# A minibinder against a RICIN domain-containing protein

The target was a RICIN domain-containing protein from Streptomycetaceae.

Target sequence: MSRAPPRPPPEPLRRAPRALRAGPGAPGTCGEAEDRETSTGLPFLTPCTGSEDQVWIVRADRSGGVQLIGAGNSACLEAAGTAGTAVAQQVCDGSARQSWQLVDLTGGESALRHRSSGLLLAAEGTGKVDEILQLRAASCTSDPACRPAAAFRL

Starting binder sequence: MLTARELIDELLRRASRYSDSTIRRWVREWLERNPDRDPDDPLEPRRNAEGELEIRIRIPRRAR

In silico complex, binder last:
């Protein structure tokens, strides 16, 4: 079991990210790991600030996918596999729930597919600050109202 | 020319066959050929204590 800095003990997602930083007029948003003082593991969108809590580590798993590990809390992104459900951060265990695939979209954008469900990592609404991340249908990337919630430039 | 996704997948797929210096060189060369990428977005390979290749990224979104 492992997770990324800030060098806490290897615990389930009880490590909190740094406080949310929302800024008016920020041009982009970044996925941020949850508050280190909780074990919920509910990552969310914040303005991009360069914080370690906005850095994700990509590591190959043994199934042909990748794990997505919060650099700030060492926890793996995990999803239950049902559309509309929030994703979480959990102790890395190599399970199918923690296995993702980066995929190319048109226009030089990317998305993250949850391999066991085929659903996409996406914000709960249209990709605005403070939206939590959840699983959404793969058709989100072809729907202009949804695509901003799932697509990003890698 | 590879996309960032293709580069990450190739590095991870072949991590055990490449030296750290080769991996860093490939990433640097790719970045030089892709100047439109935000220089503040990390694309940084490193190995963890277990010897596994890890690649640090940010997932930036553009405001609508």
């Amino acid at each position: 079991m492992s997770r990324a800095p800030p060098r806490p003990p290897p615990e389930p997602l009880r490590r909190a990210p740094r406080a949310l930083r929302a800024g008016p007029g920020a041009p982009g948003t970044c996925g941020e790991a949850e508050d280190r003082e909780t074990s919920t593991g509910l990552p969310f969108l914040t303005p991009c600030t360069g914080s370690e809590d906005q850095v994700w580590i990509v590591r190959a798993d043994r199934s042909g996918g990748v794990q997505l590990i919060g650099a700030g809390n060492s926890a793996c992104l995990e999803a239950a596999g049902t559309a509309g459900t929030a994703v979480a951060q959990q102790v890395c265990d190599g399970s199918a729930r923690q296995s993702w695939q980066l995929v190319d979209l048109t226009g030089g954008e990317s998305a993250l597919r949850h391999r066991s469900s085929g659903l996409l990592l996406a914000a709960e609404g249209t990709g605005k600050v403070d939206e939590i991340l959840q699983l959404r249908a793969a058709s989100c990337t072809s729907d202009p109202a949804c695509r901003p919630a799932a697509a990003f430039r890698l | 020319m590879l996309t960032a996704r293709e580069l990450i997948d190739e590095l991870l797929r072949r991590a055990s066959r490449y030296s750290d210096s080769t991996i860093r060189r490939w990433v640097r060369e790719w970045l030089e050929r892709n100047p439109d990428r935000d220089p503040d977005d990390p694309l940084e390979p490193r190995r963890n204590a277990e010897g596994e290749l890890e690649i640090r990224i940010r997932i930036p979104r553009r405001a609508r």

All structures and changes in binding described here were computed, not measured.

## The third strand and nearby loops

The first round made the substitution R62->Q in a binder loop, where the arginine lay against the like-charged target R153. Predicted binding was on a par with the starting design, which was retained. The glutamine found no lasting partner, so any relief of repulsion may have been offset by the lost contact.

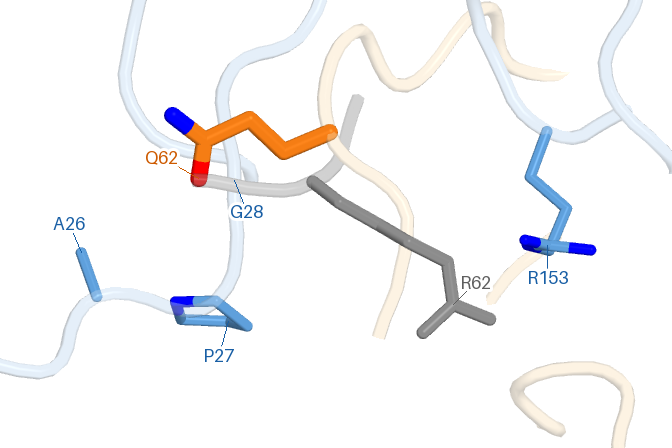
R62->Q near target P27 and R153, with the old side chain gray, the new one orange and target residues blue. Throughout, dashed lines are the polar contacts of just the one model drawn; the text goes by what most predictions agree on, which may be fewer bonds.

N48->S altered a residue in the binder's first strand that only grazed target R59. Given this substitution, the model expected diminished binding. Serine made no persistent contact, although binder R61 gained a hydrogen bond to the backbone of target G127. The contacts did not explain the loss.

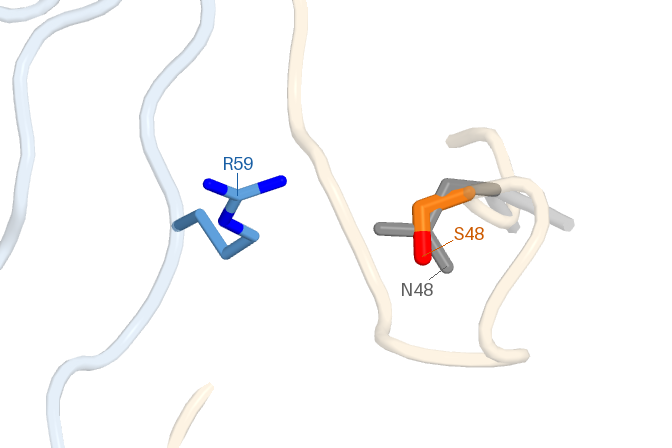
N48->S beside target R59.

I59->E replaced a third-strand isoleucine that rested against target W56 and F152. This substitution sharply reduced predicted binding, and the model could no longer place the binder reliably. A carboxylate is costly to strip of water, and this aromatic surface probably offered nothing in return.

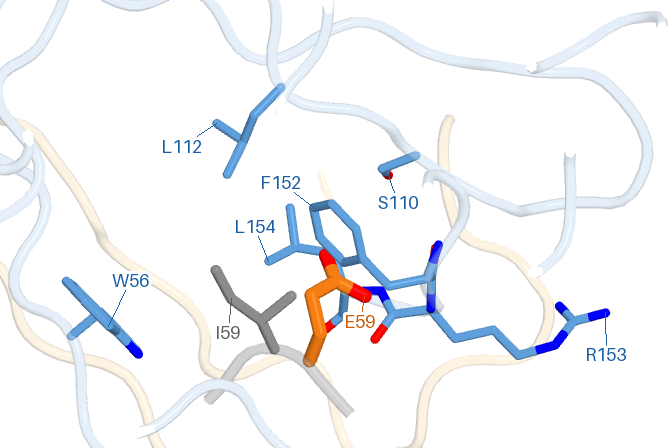
I59->E laid onto the earlier design's pose, with target W56, L112 and F152.

## The first helix and the target's chain end

In the binder's first helix, E6->I removed a negative charge close to target D104. The modelled result was a loss relative to the best design so far. The isoleucine did not engage the target, and binder I8 lost touch with target L154. Removing an apparent repulsion had not helped, perhaps because the glutamate supported the helix itself.

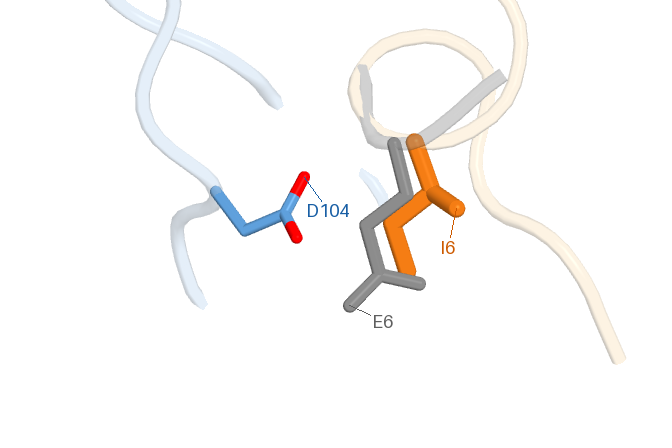
E6->I near target D104.

The next round combined two loop substitutions, R37->I and R62->T. Binder R37 had hydrogen-bonded to the backbone of target L154, while R62 lay against target R153. For the pair, the model expected weaker binding. I37 merely brushed L154, T62 met target E109, and binder I8 and R58 lost their contacts with target L154 and C30, respectively. The missing hydrogen bond was a plausible cause, but neither substitution was tested alone.

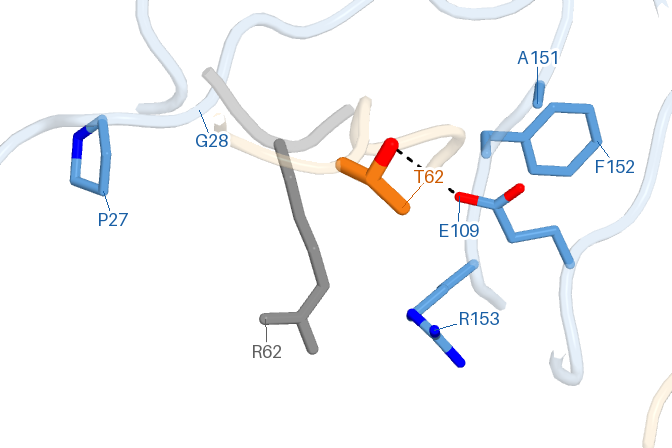
R62->T among target P27, E109 and R153.

D41->N changed a loop aspartate that had no regular partner on the target. It greatly boosted predicted binding and was carried forward. N41 settled against target L154, and the backbones of binder D36 and D38 formed hydrogen bonds with target R153 and L154, respectively. These gains came with the loss of a few contacts, including the R37 hydrogen bond. Because L154 ends the modelled target chain, removing a negative charge may have let the loop approach its terminal carboxylate.

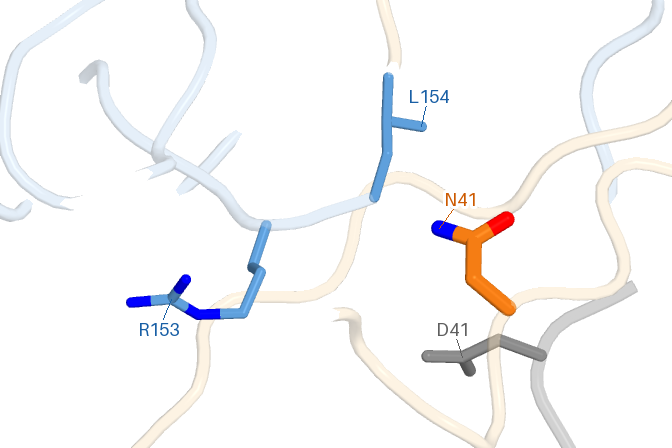
D41->N beside target R153 and L154.

## Strand pairing and its flanks

P60->V replaced a third-strand proline that only skimmed target T29, F152 and R153. The computed outcome was a gain, and the variant became the best design so far. V60 formed a backbone hydrogen bond with target R153. Binder I59 also paired with the backbone of target G31, and binder R58 bonded to that of target G50, while binder R61 left target residues 24 to 26. Valine favors extended strands and has the backbone NH that proline lacks, which probably allowed more regular pairing.

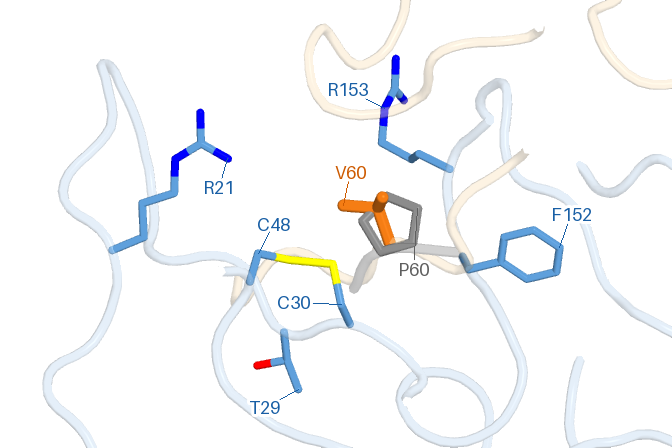
P60->V among target T29, C30, F152 and R153.

T3->K and I55->F were introduced together. Binder T3, just ahead of the first helix, had hydrogen-bonded to target D104, and I55 in the second strand had paired with the backbone of target V58. The model expected diminished binding. F55 kept its backbone bond, but K3 touched D104 without a hydrogen bond, and binder R5 lost its close packing with target V103 and D104. The helix may have been less well seated, although either substitution could have been responsible.

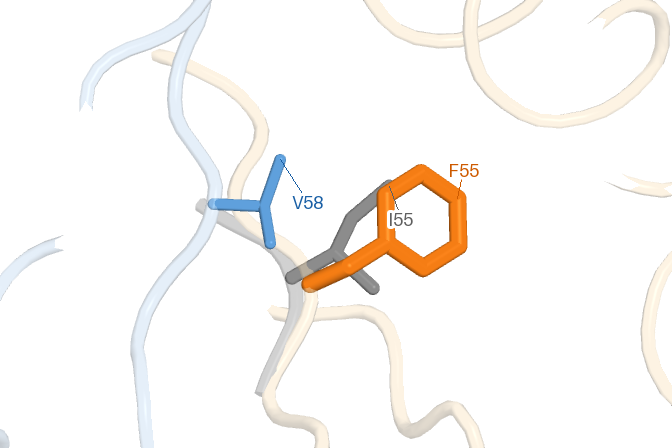
I55->F beside target V58.

I59->K returned to the isoleucine that now paired with target G31 and nestled among target W56, L112 and F152. It severely reduced predicted binding. The binder shifted, the lysine held no stable contact, and the hydrogen bonds from binder R58 and V60 disappeared. With both charges faring badly, this position most likely needed a nonpolar side chain.

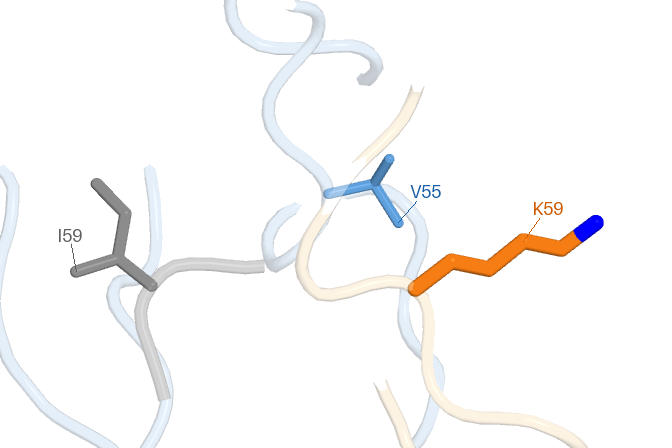
I59->K near target V55, with the old binder laid onto the new pose.

A63->P, in the binder's tail, replaced an alanine in glancing contact with target P27. Predicted binding was about level with the best design so far, and the substitution was not kept. The proline stayed clear of the target, suggesting that this position contributed little.

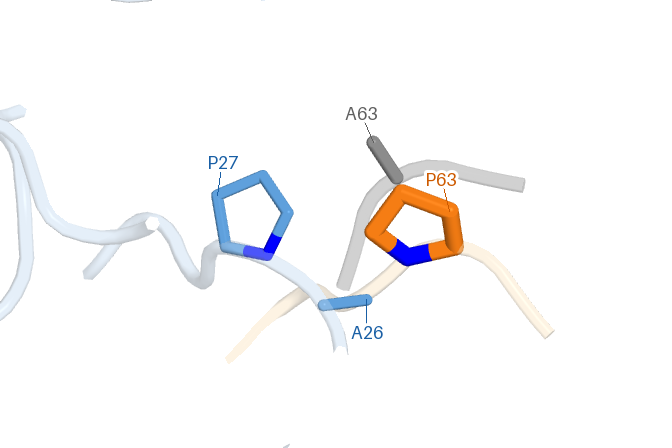
A63->P near target A26 and P27.

## The hydrophobic face and its borders

I8->L exchanged isomers in the first helix, beside target L102 and L154, the latter a contact that came and went between models. The model expected essentially unaltered binding, and I8 was retained. Leucine touched both residues only lightly, while other contacts were gained and lost elsewhere. The site appeared to tolerate either hydrophobic shape.

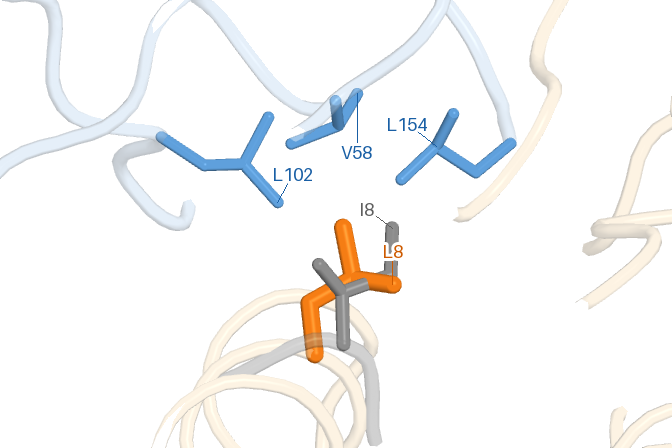
I8->L among target V58, L102 and L154.

I57->A and R61->E then changed the second and third strands together. Binder I57 had paired with the backbone of target W56 and lain against target W56, V58 and L154. Binder R61 had paired with target T29 and hydrogen-bonded to the backbones of target P148 and A151. The combination greatly reduced predicted binding. Both positions kept their strand pairing, but A57 lost the hydrophobic contacts, and E61 lay against target L45 and G127 without the bonds to P148 and A151. Backbone pairing alone was apparently insufficient, though the two side chains' shares could not be separated.

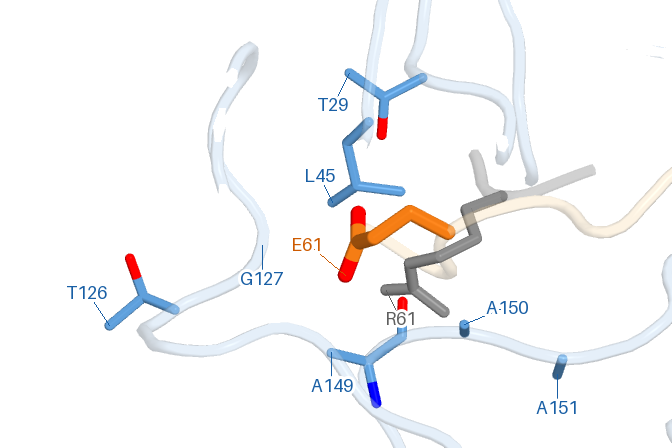
R61->E among target T29, L45, G127 and A151.

T3->N and A4->M altered the start of the first helix, where T3 hydrogen-bonded to target D104 and A4 touched target L154. The computed result was a loss against the best design so far. N3 preserved the hydrogen bond but fitted less closely, and M4 still met L154. Looser contact at position 3 or excess bulk at position 4 could have accounted for it.

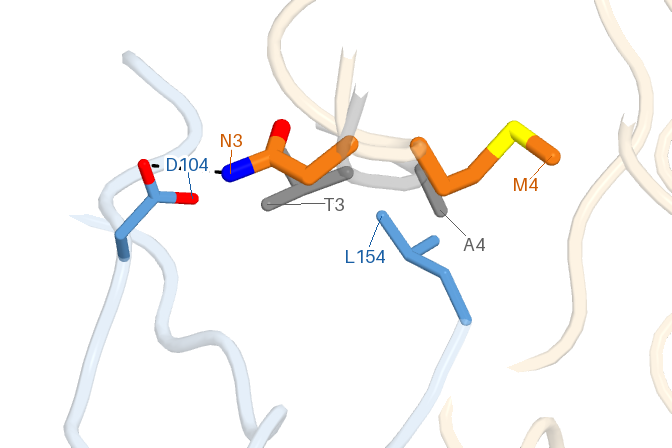
T3->N and A4->M beside target D104 and L154.

A4->V came with E54->D in the following round. The alanine touched target L154, while the second-strand glutamate lay along target I57 and R59 and formed a salt bridge with the latter. The model expected improved binding, and both substitutions were carried forward. V4 stayed against L154, and D54 kept the salt bridge and the I57 contact. Binder R37 regained its hydrogen bond to L154, and binder I59 reached that residue as binder N41 withdrew. A better fit around L154 may have helped, but neither substitution could be credited alone.

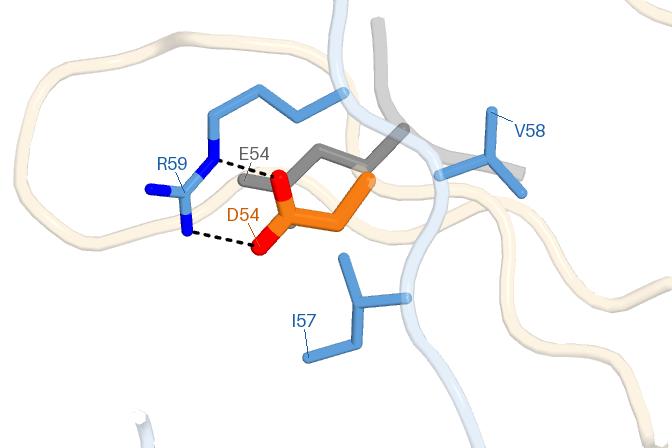
E54->D beside target I57, V58 and R59.

## Loops and charges around the rim

D40->R reversed the charge of a binder loop residue that rested against target R21. It left predicted binding much the same and was not adopted. The arginine only brushed target P24, which suggested that the aspartate's contact with R21 had been dispensable.

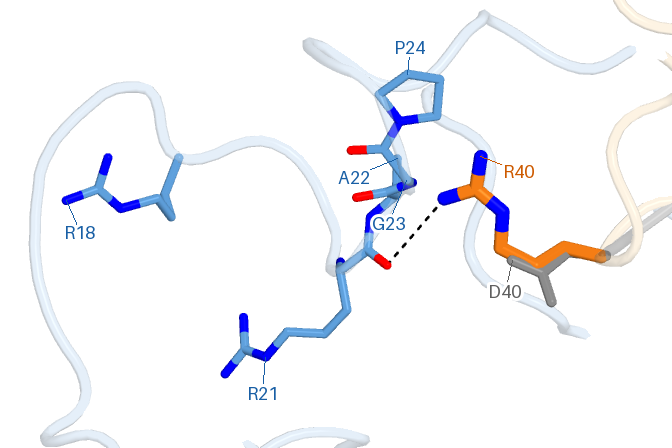
D40->R near target R21 and P24.

R58->I changed the link between the binder's second and third strands, where arginine lay against target C30 and G50 and hydrogen-bonded to the G50 backbone. The modelled outcome was a large loss. The binder moved, the isoleucine made only faint contacts, and binder I8 came away from target L102. A short nonpolar side chain could not reproduce the arginine's reach or hydrogen bond, which had probably helped to hold the pose.

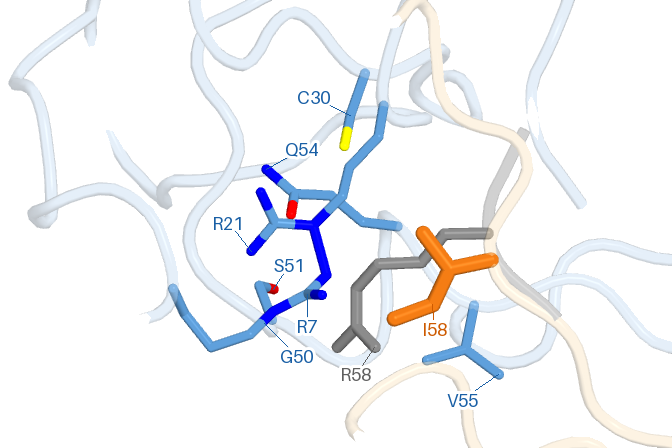
R58->I among target C30, G50 and Q54.

E6->R put a positive charge where the helix glutamate sat near target D104. The model expected weaker binding. R6 scarcely reached D104 and formed no salt bridge, and the binder changed position. At target L154, binder N41 gained contacts while binder R37 and I59 lost theirs. As with isoleucine, the cost may have arisen within the binder's helix, though the contacts did not establish this.

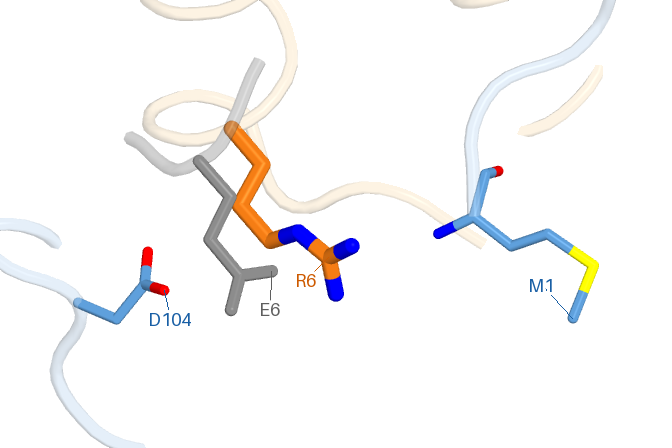
E6->R near target M1 and D104.

A49->V enlarged a binder loop residue that had no consistent contact with the target. It did not appreciably alter predicted binding and was not kept. The valine also remained outside the interface, which probably explained the indifference.

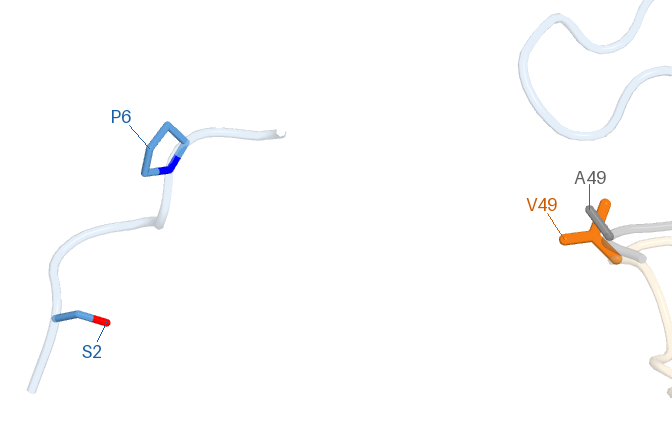
A49->V with target S2 and P6.

## The interface as a whole

The best design carried A4->V, D41->N, E54->D and P60->V. It was predicted to bind far better than the starting design, and its interface was modelled with confidence.

Final binder sequence: MLTVRELIDELLRRASRYSDSTIRRWVREWLERNPDRDPDNPLEPRRNAEGELDIRIRIVRRAR

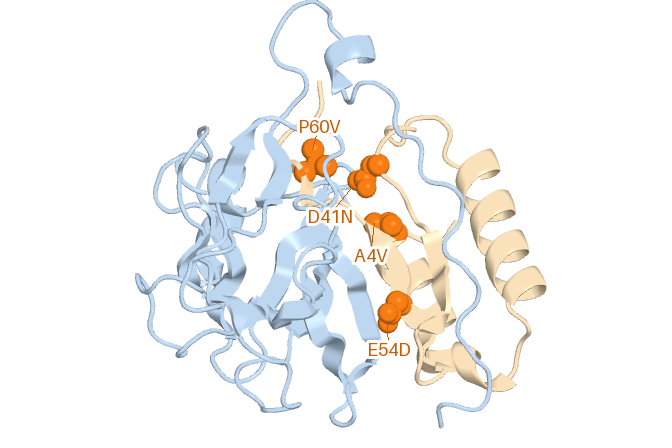
The final complex, with the target pale blue, the binder pale orange and side chains that differ from the start as orange spheres.

The predictions favored a binder that combined strand pairing with hydrophobic packing. Binder positions 55, 57, 59, 60 and 61 formed backbone bonds with target V58, W56, G31, R153 and T29, respectively, and valine was preferred to proline at 60. Isoleucine at 59 covered the patch formed by target W56, L112, F152 and L154, and arginine at 58 reached the G50 backbone. Isoleucine at 57 and arginine at 61 were favored on joint evidence only.

Around this core, the predictions favored neutral asparagine over aspartate at binder position 41, even though its direct contact did not persist. Isoleucine or leucine suited position 8, near target L102. The best design also set V4 and R37 against target L154, T3 and R5 against target D104, and the acidic E52 and D54 against target R59, although none of these was tested alone. Binder positions 40, 49, 62 and 63 tolerated the single substitutions tried.

The changes to avoid, by these predictions, were a charge of either sign at 59, isoleucine at 58, and the joint loss of I57 and R61. Serine at 48 was also disfavored, as was replacing E6 with isoleucine or arginine, despite its apparent charge conflict with target D104.